The target is a GrpB family protein from Actinomycetes.

Target sequence: MKHAPVTLSPYDPQWAALFEQERVSLEAALAQWLVGPVEHIGSTSVPGLAAKPIIDMMAPVRSLSEAAAAVEVVTALGYRNGVHRPEEAHYFFKPETDNWWERTHQLHLTEPASLLWRRRVVFRDALRRRVDYRSRYEQLKRDLAHAHGTDLMAYARDKDDFVNEVLGVRDKTQAPTVSYSRKPWQSPTPDG

Starting binder sequence: MTLEEALKEAKENPNSPEAFSKLAEVAVETGEKDKLYKIAEDLYDEGAPDKSLQYIWMVLDDY

Predicted starting complex, target first:
């Protein structure tokens, strides 16, 4: 497939229920590696945000290297082990097919102190708190979805810039510098 | 590893998820992520299978 535009569905409250169903199964199966609850992340974790209906999850493991033993446990639950950022996570998508575009769920096993974990949780929390961020992000995704082989590169840069703005960073190698327990864009840390 | 070297490796191993994932990672690490759209188009036109190309799109569709 040369390119596949993202198709956005209106927010569906059943996405939270689908996450909870999967969380229960994953936590039972992964208990020996987990150091906390499985987290719902990504656009379907944000009430009111239109999204591709993918249940995106992160499971907090004590050790990425020790969690290599969990790969077979996850694949037994119907996931395919994918190759995506292997130094940061064990990545999976389901159903267990060769067609990633038709995935309904994706899962990262990663350490809670990792950049991946921290960036995804903070980004989710920002969009949950800030309607202006949620609106801007939705518009960016609609622009990308309707691009006709033209300015896809420009919209991709705009999305990267937006993510960095939300996290208060210059690039993906930096940990978030903001907290969304408050209003970060209106109450900046003097040094941050 | 340069983007050009990673691209060569992917062309030589069109059925390798690892080669395509590495290609995408290199593009990000070198600040050349925006080039992946044309790279994916060119690889598709050269016959790269969809099951390998999806590893480039995993990076492009991240977030």
């Amino acid at each position: 497939m040369k390119h596949a535009p993202v198709t956005l569905s209106p927010y569906d409250p059943q996405w939270a229920a689908l996450f909870e169903q999967e969380r229960v199964s994953l936590e039972a199966a992964l208990a020996q590696w987990l150091v906390g609850p499985v987290e719902h992340i990504g656009s379907t974790s944000v009430p009111g945000l239109a999204a591709k209906p993918i249940i995106d999850m992160m499971a907090p493991v004590r050790s990425l290297s020790e969690a290599a033993a969990a790969v077979e446990v996850v694949t037994a639950l119907g996931y395919r082990n994918g190759v995506h950022r292997p130094e940061e996570a064990h990545y999976f998508f389901k159903p267990e097919t060769d067609n990633w575009w038709e995935r309904t769920h994706q899962l990262h096993l990663t350490e809670p102190a990792s950049l991946l974990w921290r960036r995804r949780v903070v980004f989710r929390d920002a969009l949950r708190r800030r309607v202006d961020y949620r609106s801007r992000y939705e518009q960016l995704k609609r622009d990308l979805a309707h691009a006709h082989g033209t300015d896809l590169m420009a919209y991709a840069r705009d999305k990267d810039d937006f993510v960095n703005e939300v996290l208060g960073v210059r690039d993906k190698t930096q940990a978030p510098t903001v907290s969304y327990s408050r209003k970060p864009w209106q109450s900046p840390t003097p040094d941050g | 590893m340069t983007l050009e070297e990673a691209l060569k490796e992917a062309k030589e191993n069109p059925n390798s998820p690892e080669a395509f994932s590495k290609l995408a990672e290199v593009a990000v690490e070198t600040g050349e992520k925006d080039k992946l759209y044309k790279i994916a188009e060119d690889l598709y036109d050269e016959g790269a299978p969809d099951k390998s190309l999806q590893y480039i799109w995993m990076v492009l569709d991240d977030y």

All structures and changes in binding described here are computed predictions, and none has been measured.

The first variant, D62M, comes out behind the starting design in the prediction. Asp62, in the binder's C-terminal tail, forms salt bridges with the target's Arg85 and Arg120, whereas methionine only grazes target Leu152, and the binder shifts. A neutral side chain probably leaves those arginines without a useful partner. The starting design remains the parent.

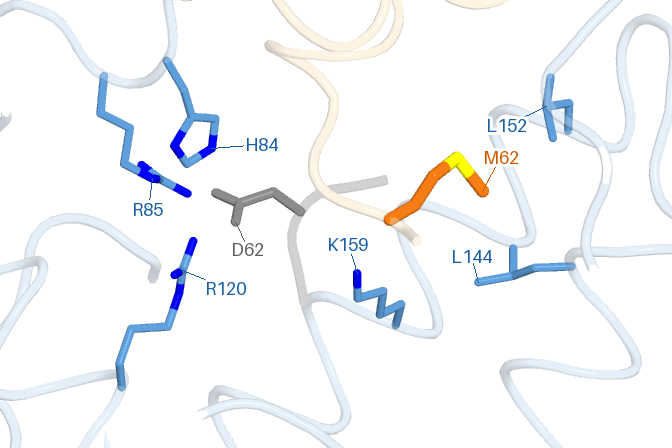
D62M near target Arg85, Arg120 and Leu152, with the old side chain gray, the new one orange and target residues blue. Here and below, any dashes link polar atoms that lie close in one sampled model; some don't hold up in repeat predictions, and the text doesn't count them.

K33E leaves predicted binding about where it was. Lys33, in the binder's third helix, pairs with target Asp160. With the charge reversed, the binder adopts another pose, in which Glu33 brushes the target's N-terminus and Trp101. Because the whole arrangement changes, the tie says little about the original salt bridge, and the edit is dropped.

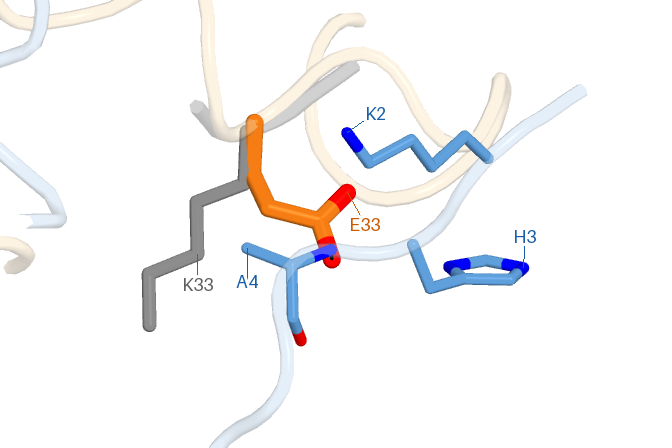
K33E beside target Lys2, His3 and Ala4, with the old binder laid onto the new pose.

D50R makes no appreciable difference to the prediction. In the fourth helix, the binder's Asp50 lies against target Met1 and hydrogen-bonds to its backbone, while arginine rests on target Trp101 instead. Other contacts are both gained and lost, so the exchanges may simply cancel. The parent keeps Asp50.

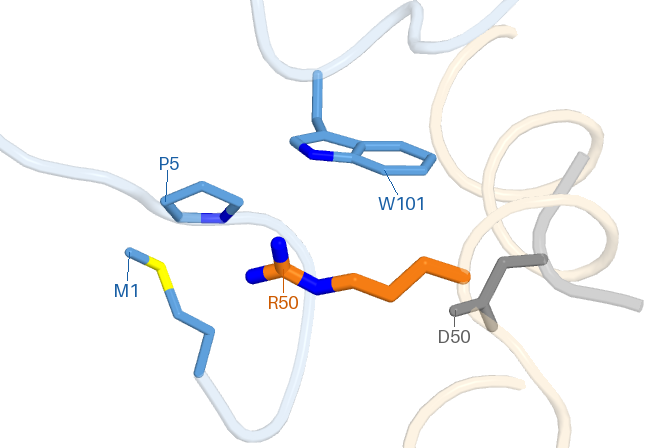
D50R with target Met1, Pro5 and Trp101.

W57Y is predicted to stabilize the complex. The binder's Trp57, also in the fourth helix, sits against target His3, Trp100 and Trp101. Tyrosine keeps these partners and adds Ala4, while binder Tyr44 and Asp50 take up contacts with target His3. The smaller ring may fit more comfortably between the target's tryptophans and its N-terminus. This variant becomes the parent.

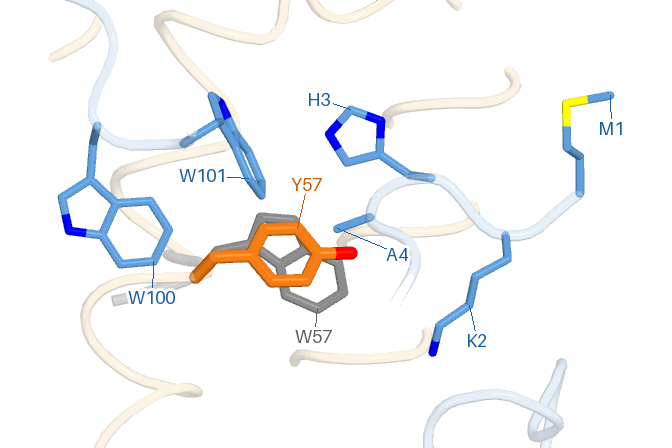
W57Y among target His3, Ala4, Trp100 and Trp101.

With M58I, the design comes out ahead in the prediction. In the parent, Met58 touches target His84 and Trp100. Isoleucine holds both and recovers a contact with Tyr91 that the starting design had, and binder Ser21 settles against target Val83. A branched, less flexible hydrophobic side chain plausibly suits this aromatic patch. The edit is carried forward alongside W57Y.

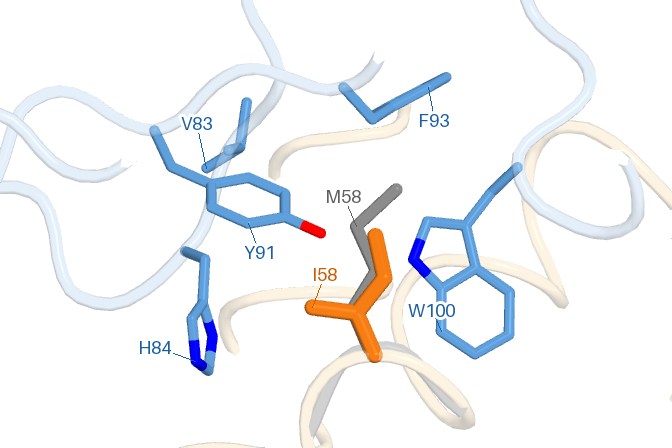
M58I against target His84, Tyr91 and Trp100.

Q54M is predicted to diminish binding sharply. From the fourth helix, the binder's Gln54 hydrogen-bonds to target Asp98 and the backbone of Trp100, and also lies against that tryptophan. Methionine makes nonpolar contact with Trp100 and Phe93 but loses the hydrogen bonds. Extra packing seems a poor substitute for them, and the edit is discarded.

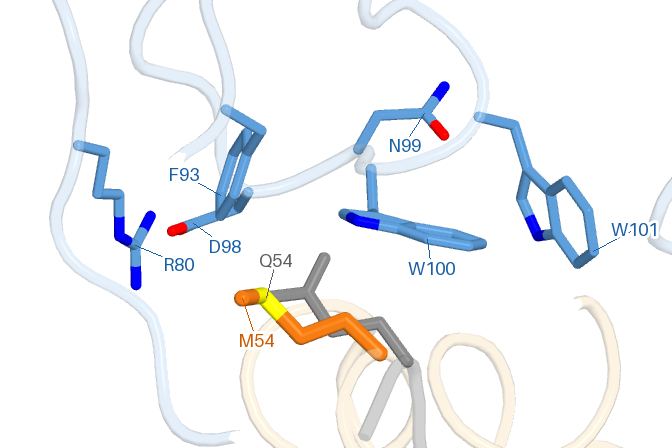
Q54M with target Phe93, Asp98 and Trp100.

Q54K, at the same position, falls far behind the parent in the prediction. Lysine could in principle pair with target Asp98, but the binder takes a different pose and Lys54 finds no consistent partner. A charged amine apparently cannot stand in for the glutamine amide, which can both donate and accept hydrogen bonds.

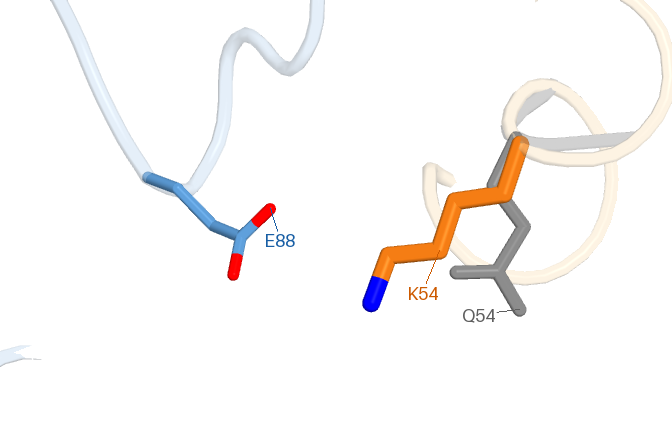
Q54K and target Glu88, with the old binder laid onto the new pose.

Y63A is predicted to destabilize the complex severely. The binder's terminal Tyr63 nestles against target Arg120, Phe123 and Val163, while its backbone hydrogen-bonds to Tyr137, Lys141 and Lys159. Alanine is left with just a backbone hydrogen bond to Arg120. The ring probably both fills this site and positions the chain end for its polar partners, so tyrosine stays.

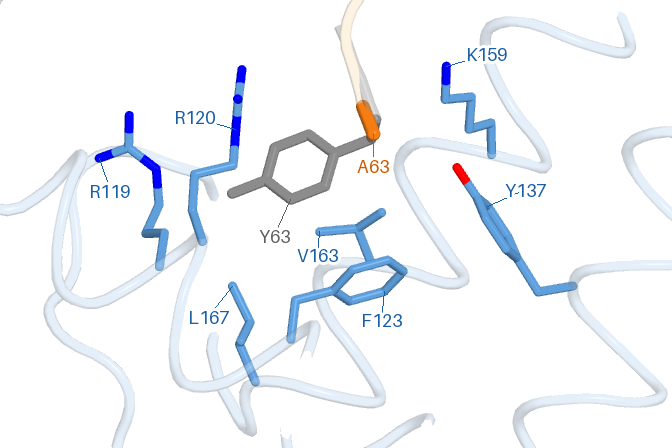
Y63A amid target Arg120, Phe123, Tyr137, Lys159 and Val163.

E25W diminishes predicted binding. Glu25, in the binder's second helix, only skims target His84 and Arg85, and tryptophan makes fuller contact with both. However, binder Ser21 loses its hydrogen bond to the target's Val83 backbone. That loss, or the removal of an acid near Arg85, may outweigh the added surface, and the parent stands.

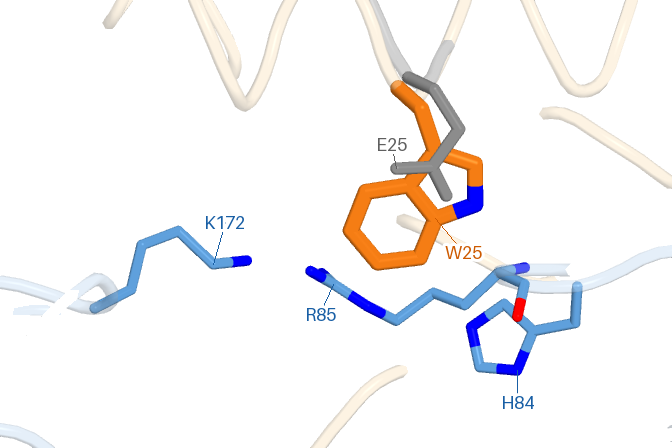
E25W beside target His84 and Arg85.

S21Y, a turn earlier in that helix, also comes out behind in the prediction. The binder's Ser21 touches target Val83 and hydrogen-bonds to its backbone. Tyrosine keeps only the packing, and binder Tyr55 loses contact with target Gly82. A small side chain seems to fit better so close to this loop, and serine is retained.

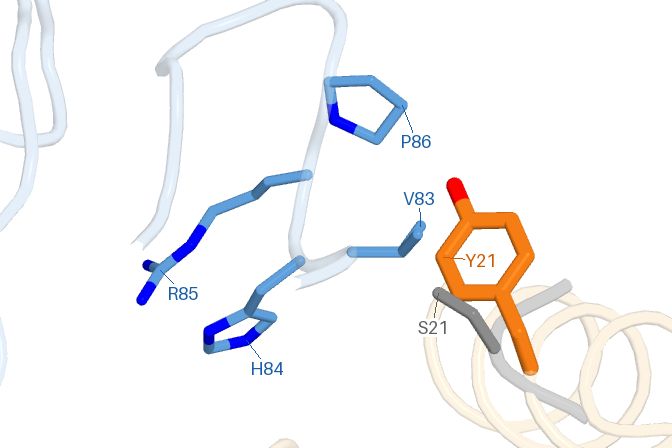
S21Y at the target loop running from Val83 to Pro86.

For Q54S, the prediction is a large loss of binding. The modelled binder settles into no reliable pose, so there are no new contacts to interpret. Serine is polar, but it may be too short to reach target Asp98 and the Trp100 backbone as glutamine does.

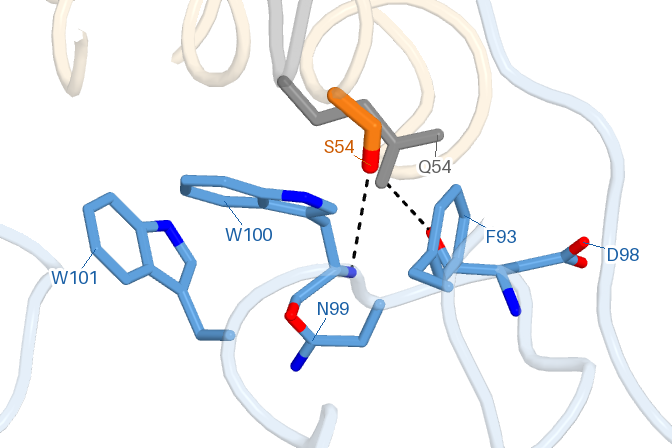
Q54S with target Asp98, Asn99 and Trp100.

Predicted binding is essentially unchanged by E18M. Glutamate and methionine both rest on target Val83 from the binder's second helix, which suggests that this contact needs little beyond an aliphatic stretch of side chain. The edit is not kept.

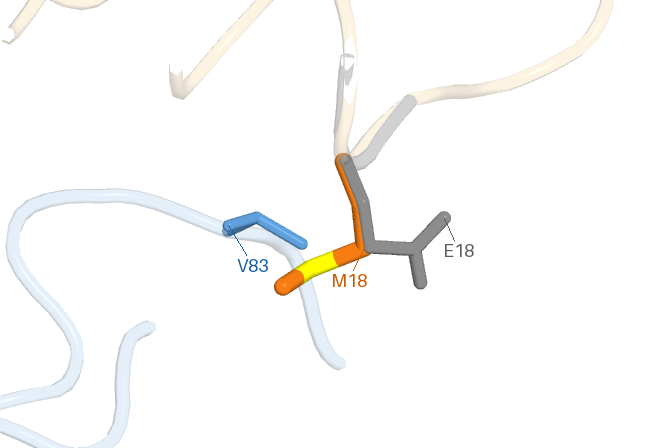
E18M next to target Val83.

Q54E is predicted to destabilize the complex strongly. Glutamate has nearly the shape of glutamine and still lies against target Trp100, but the hydrogen bonds disappear. It has no side-chain donor and brings negative charge toward target Asp98. Together with the methionine, lysine and serine variants, this points to a need for a neutral amide with the right reach, and the binder keeps Gln54.

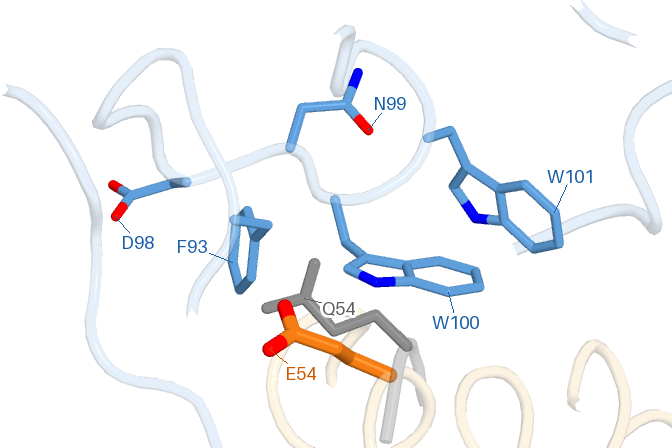
Q54E with target Phe93, Asp98 and Trp100.

The Y63H variant lands well behind the parent in the prediction. Histidine still contacts target Arg120 and Phe123, but it misses Val163, and the backbone hydrogen bonds to Tyr137, Lys141 and Lys159 are gone. As with alanine, a smaller side chain seems unable to seat the binder's terminus, even when it is aromatic.

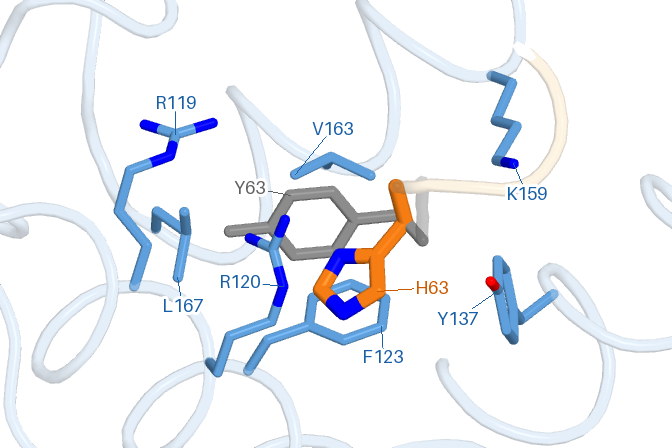
Y63H amid target Arg120, Phe123, Tyr137, Lys159 and Val163.

Y55L is predicted to diminish binding. Tyr55, in the binder's fourth helix, covers target Gly82 and Val83, whereas leucine scarcely reaches Val83, and binder Ser21 loses its hold on that residue too. A broad, flat ring probably suits the backbone left exposed by a glycine, so the parent keeps its tyrosine.

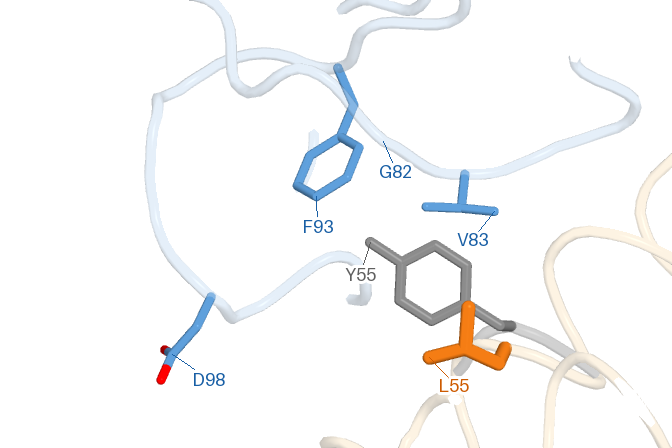
Y55L beside target Gly82 and Val83.

V28D is predicted to boost binding. Val28, in the binder's second helix, simply leans on target Lys172. Aspartate preserves that contact and forms salt bridges with both Lys172 and Arg85, which likely outweigh the nearness of the target's like-charged Asp160. In the binder's tail, Asp62 and Tyr63 also gain hydrogen bonds to target His84 and Arg119, respectively, although binder Ser21 loses its bond to the Val83 backbone. This variant is the new parent.

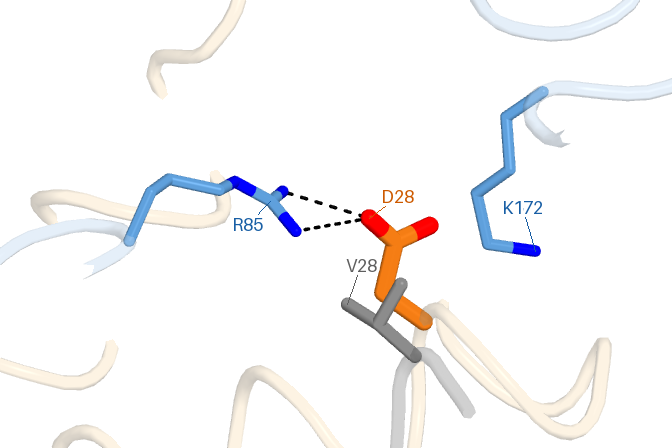
V28D with target Arg85 and Lys172.

D62E comes out level with that parent in the prediction. Glutamate keeps the aspartate's links to target His84, Arg85 and Lys159, and trades the Arg120 salt bridge for packing against His84. Set beside the methionine variant, this suggests that negative charge matters more here than exact length. The binder retains Asp62.

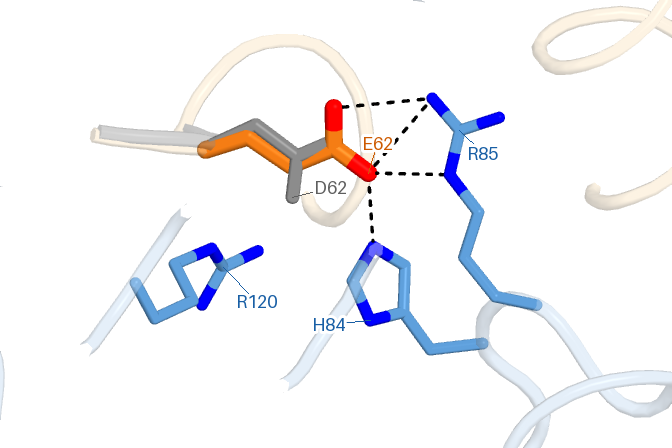
D62E with target His84, Arg85 and Arg120.

V59T neither boosts nor diminishes predicted binding to any real degree. Valine and threonine are similar in shape, and both make only glancing contact with target His84 and Arg85 from the binder's fourth helix. The hydroxyl finds no target partner, and the edit is left out.

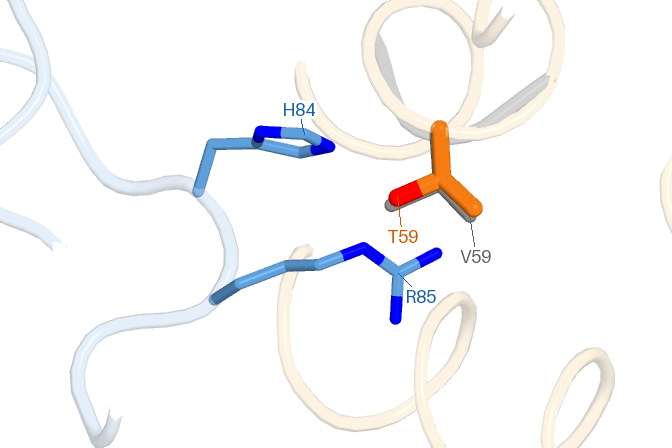
V59T near target His84 and Arg85.

The best design overall combines W57Y, M58I and V28D. It comes out far ahead of the starting design in the prediction, with a confidently modelled interface.

Final binder sequence: MTLEEALKEAKENPNSPEAFSKLAEVADETGEKDKLYKIAEDLYDEGAPDKSLQYIYIVLDDY

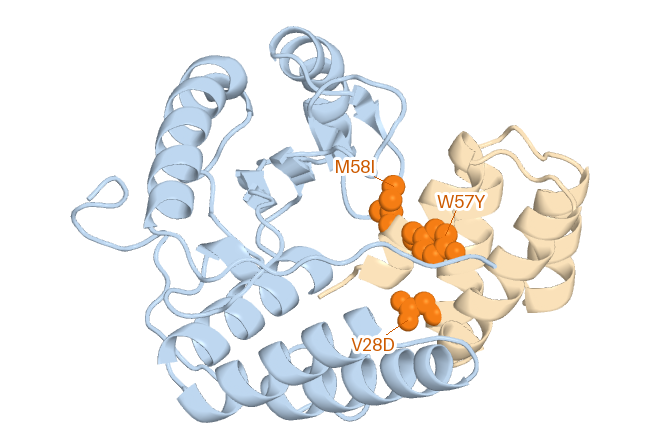
The final complex, with the target pale blue, the binder pale orange and the side chains that differ from the start shown as orange spheres.

Against this target, the predictions favor a binder anchored by Gln54 and Tyr63. Position 54 wants a neutral amide that can hydrogen-bond to the target's loop at Asp98 and Trp100. Position 63 wants a large aromatic ring against target Arg120, Phe123 and Val163, with its backbone held by polar neighbors. Every replacement tried at either position carries a heavy predicted cost.

Around those anchors, the favored binder has tyrosine at 57 against target Trp100 and Trp101, isoleucine at 58 against His84, Tyr91 and Trp100, and tyrosine at 55 over Gly82 and Val83. It also offers acids to the target's basic residues, with Asp28 meeting Arg85 and Lys172, and aspartate or glutamate at 62 meeting Arg85. Binder positions 18, 50 and 59 tolerate the edits tried, as does 33, though with a changed pose. The predictions argue against bulky aromatics at 21 and 25, and against giving up hydrogen bonds or salt bridges at 54 and 62 for a hydrophobic side chain.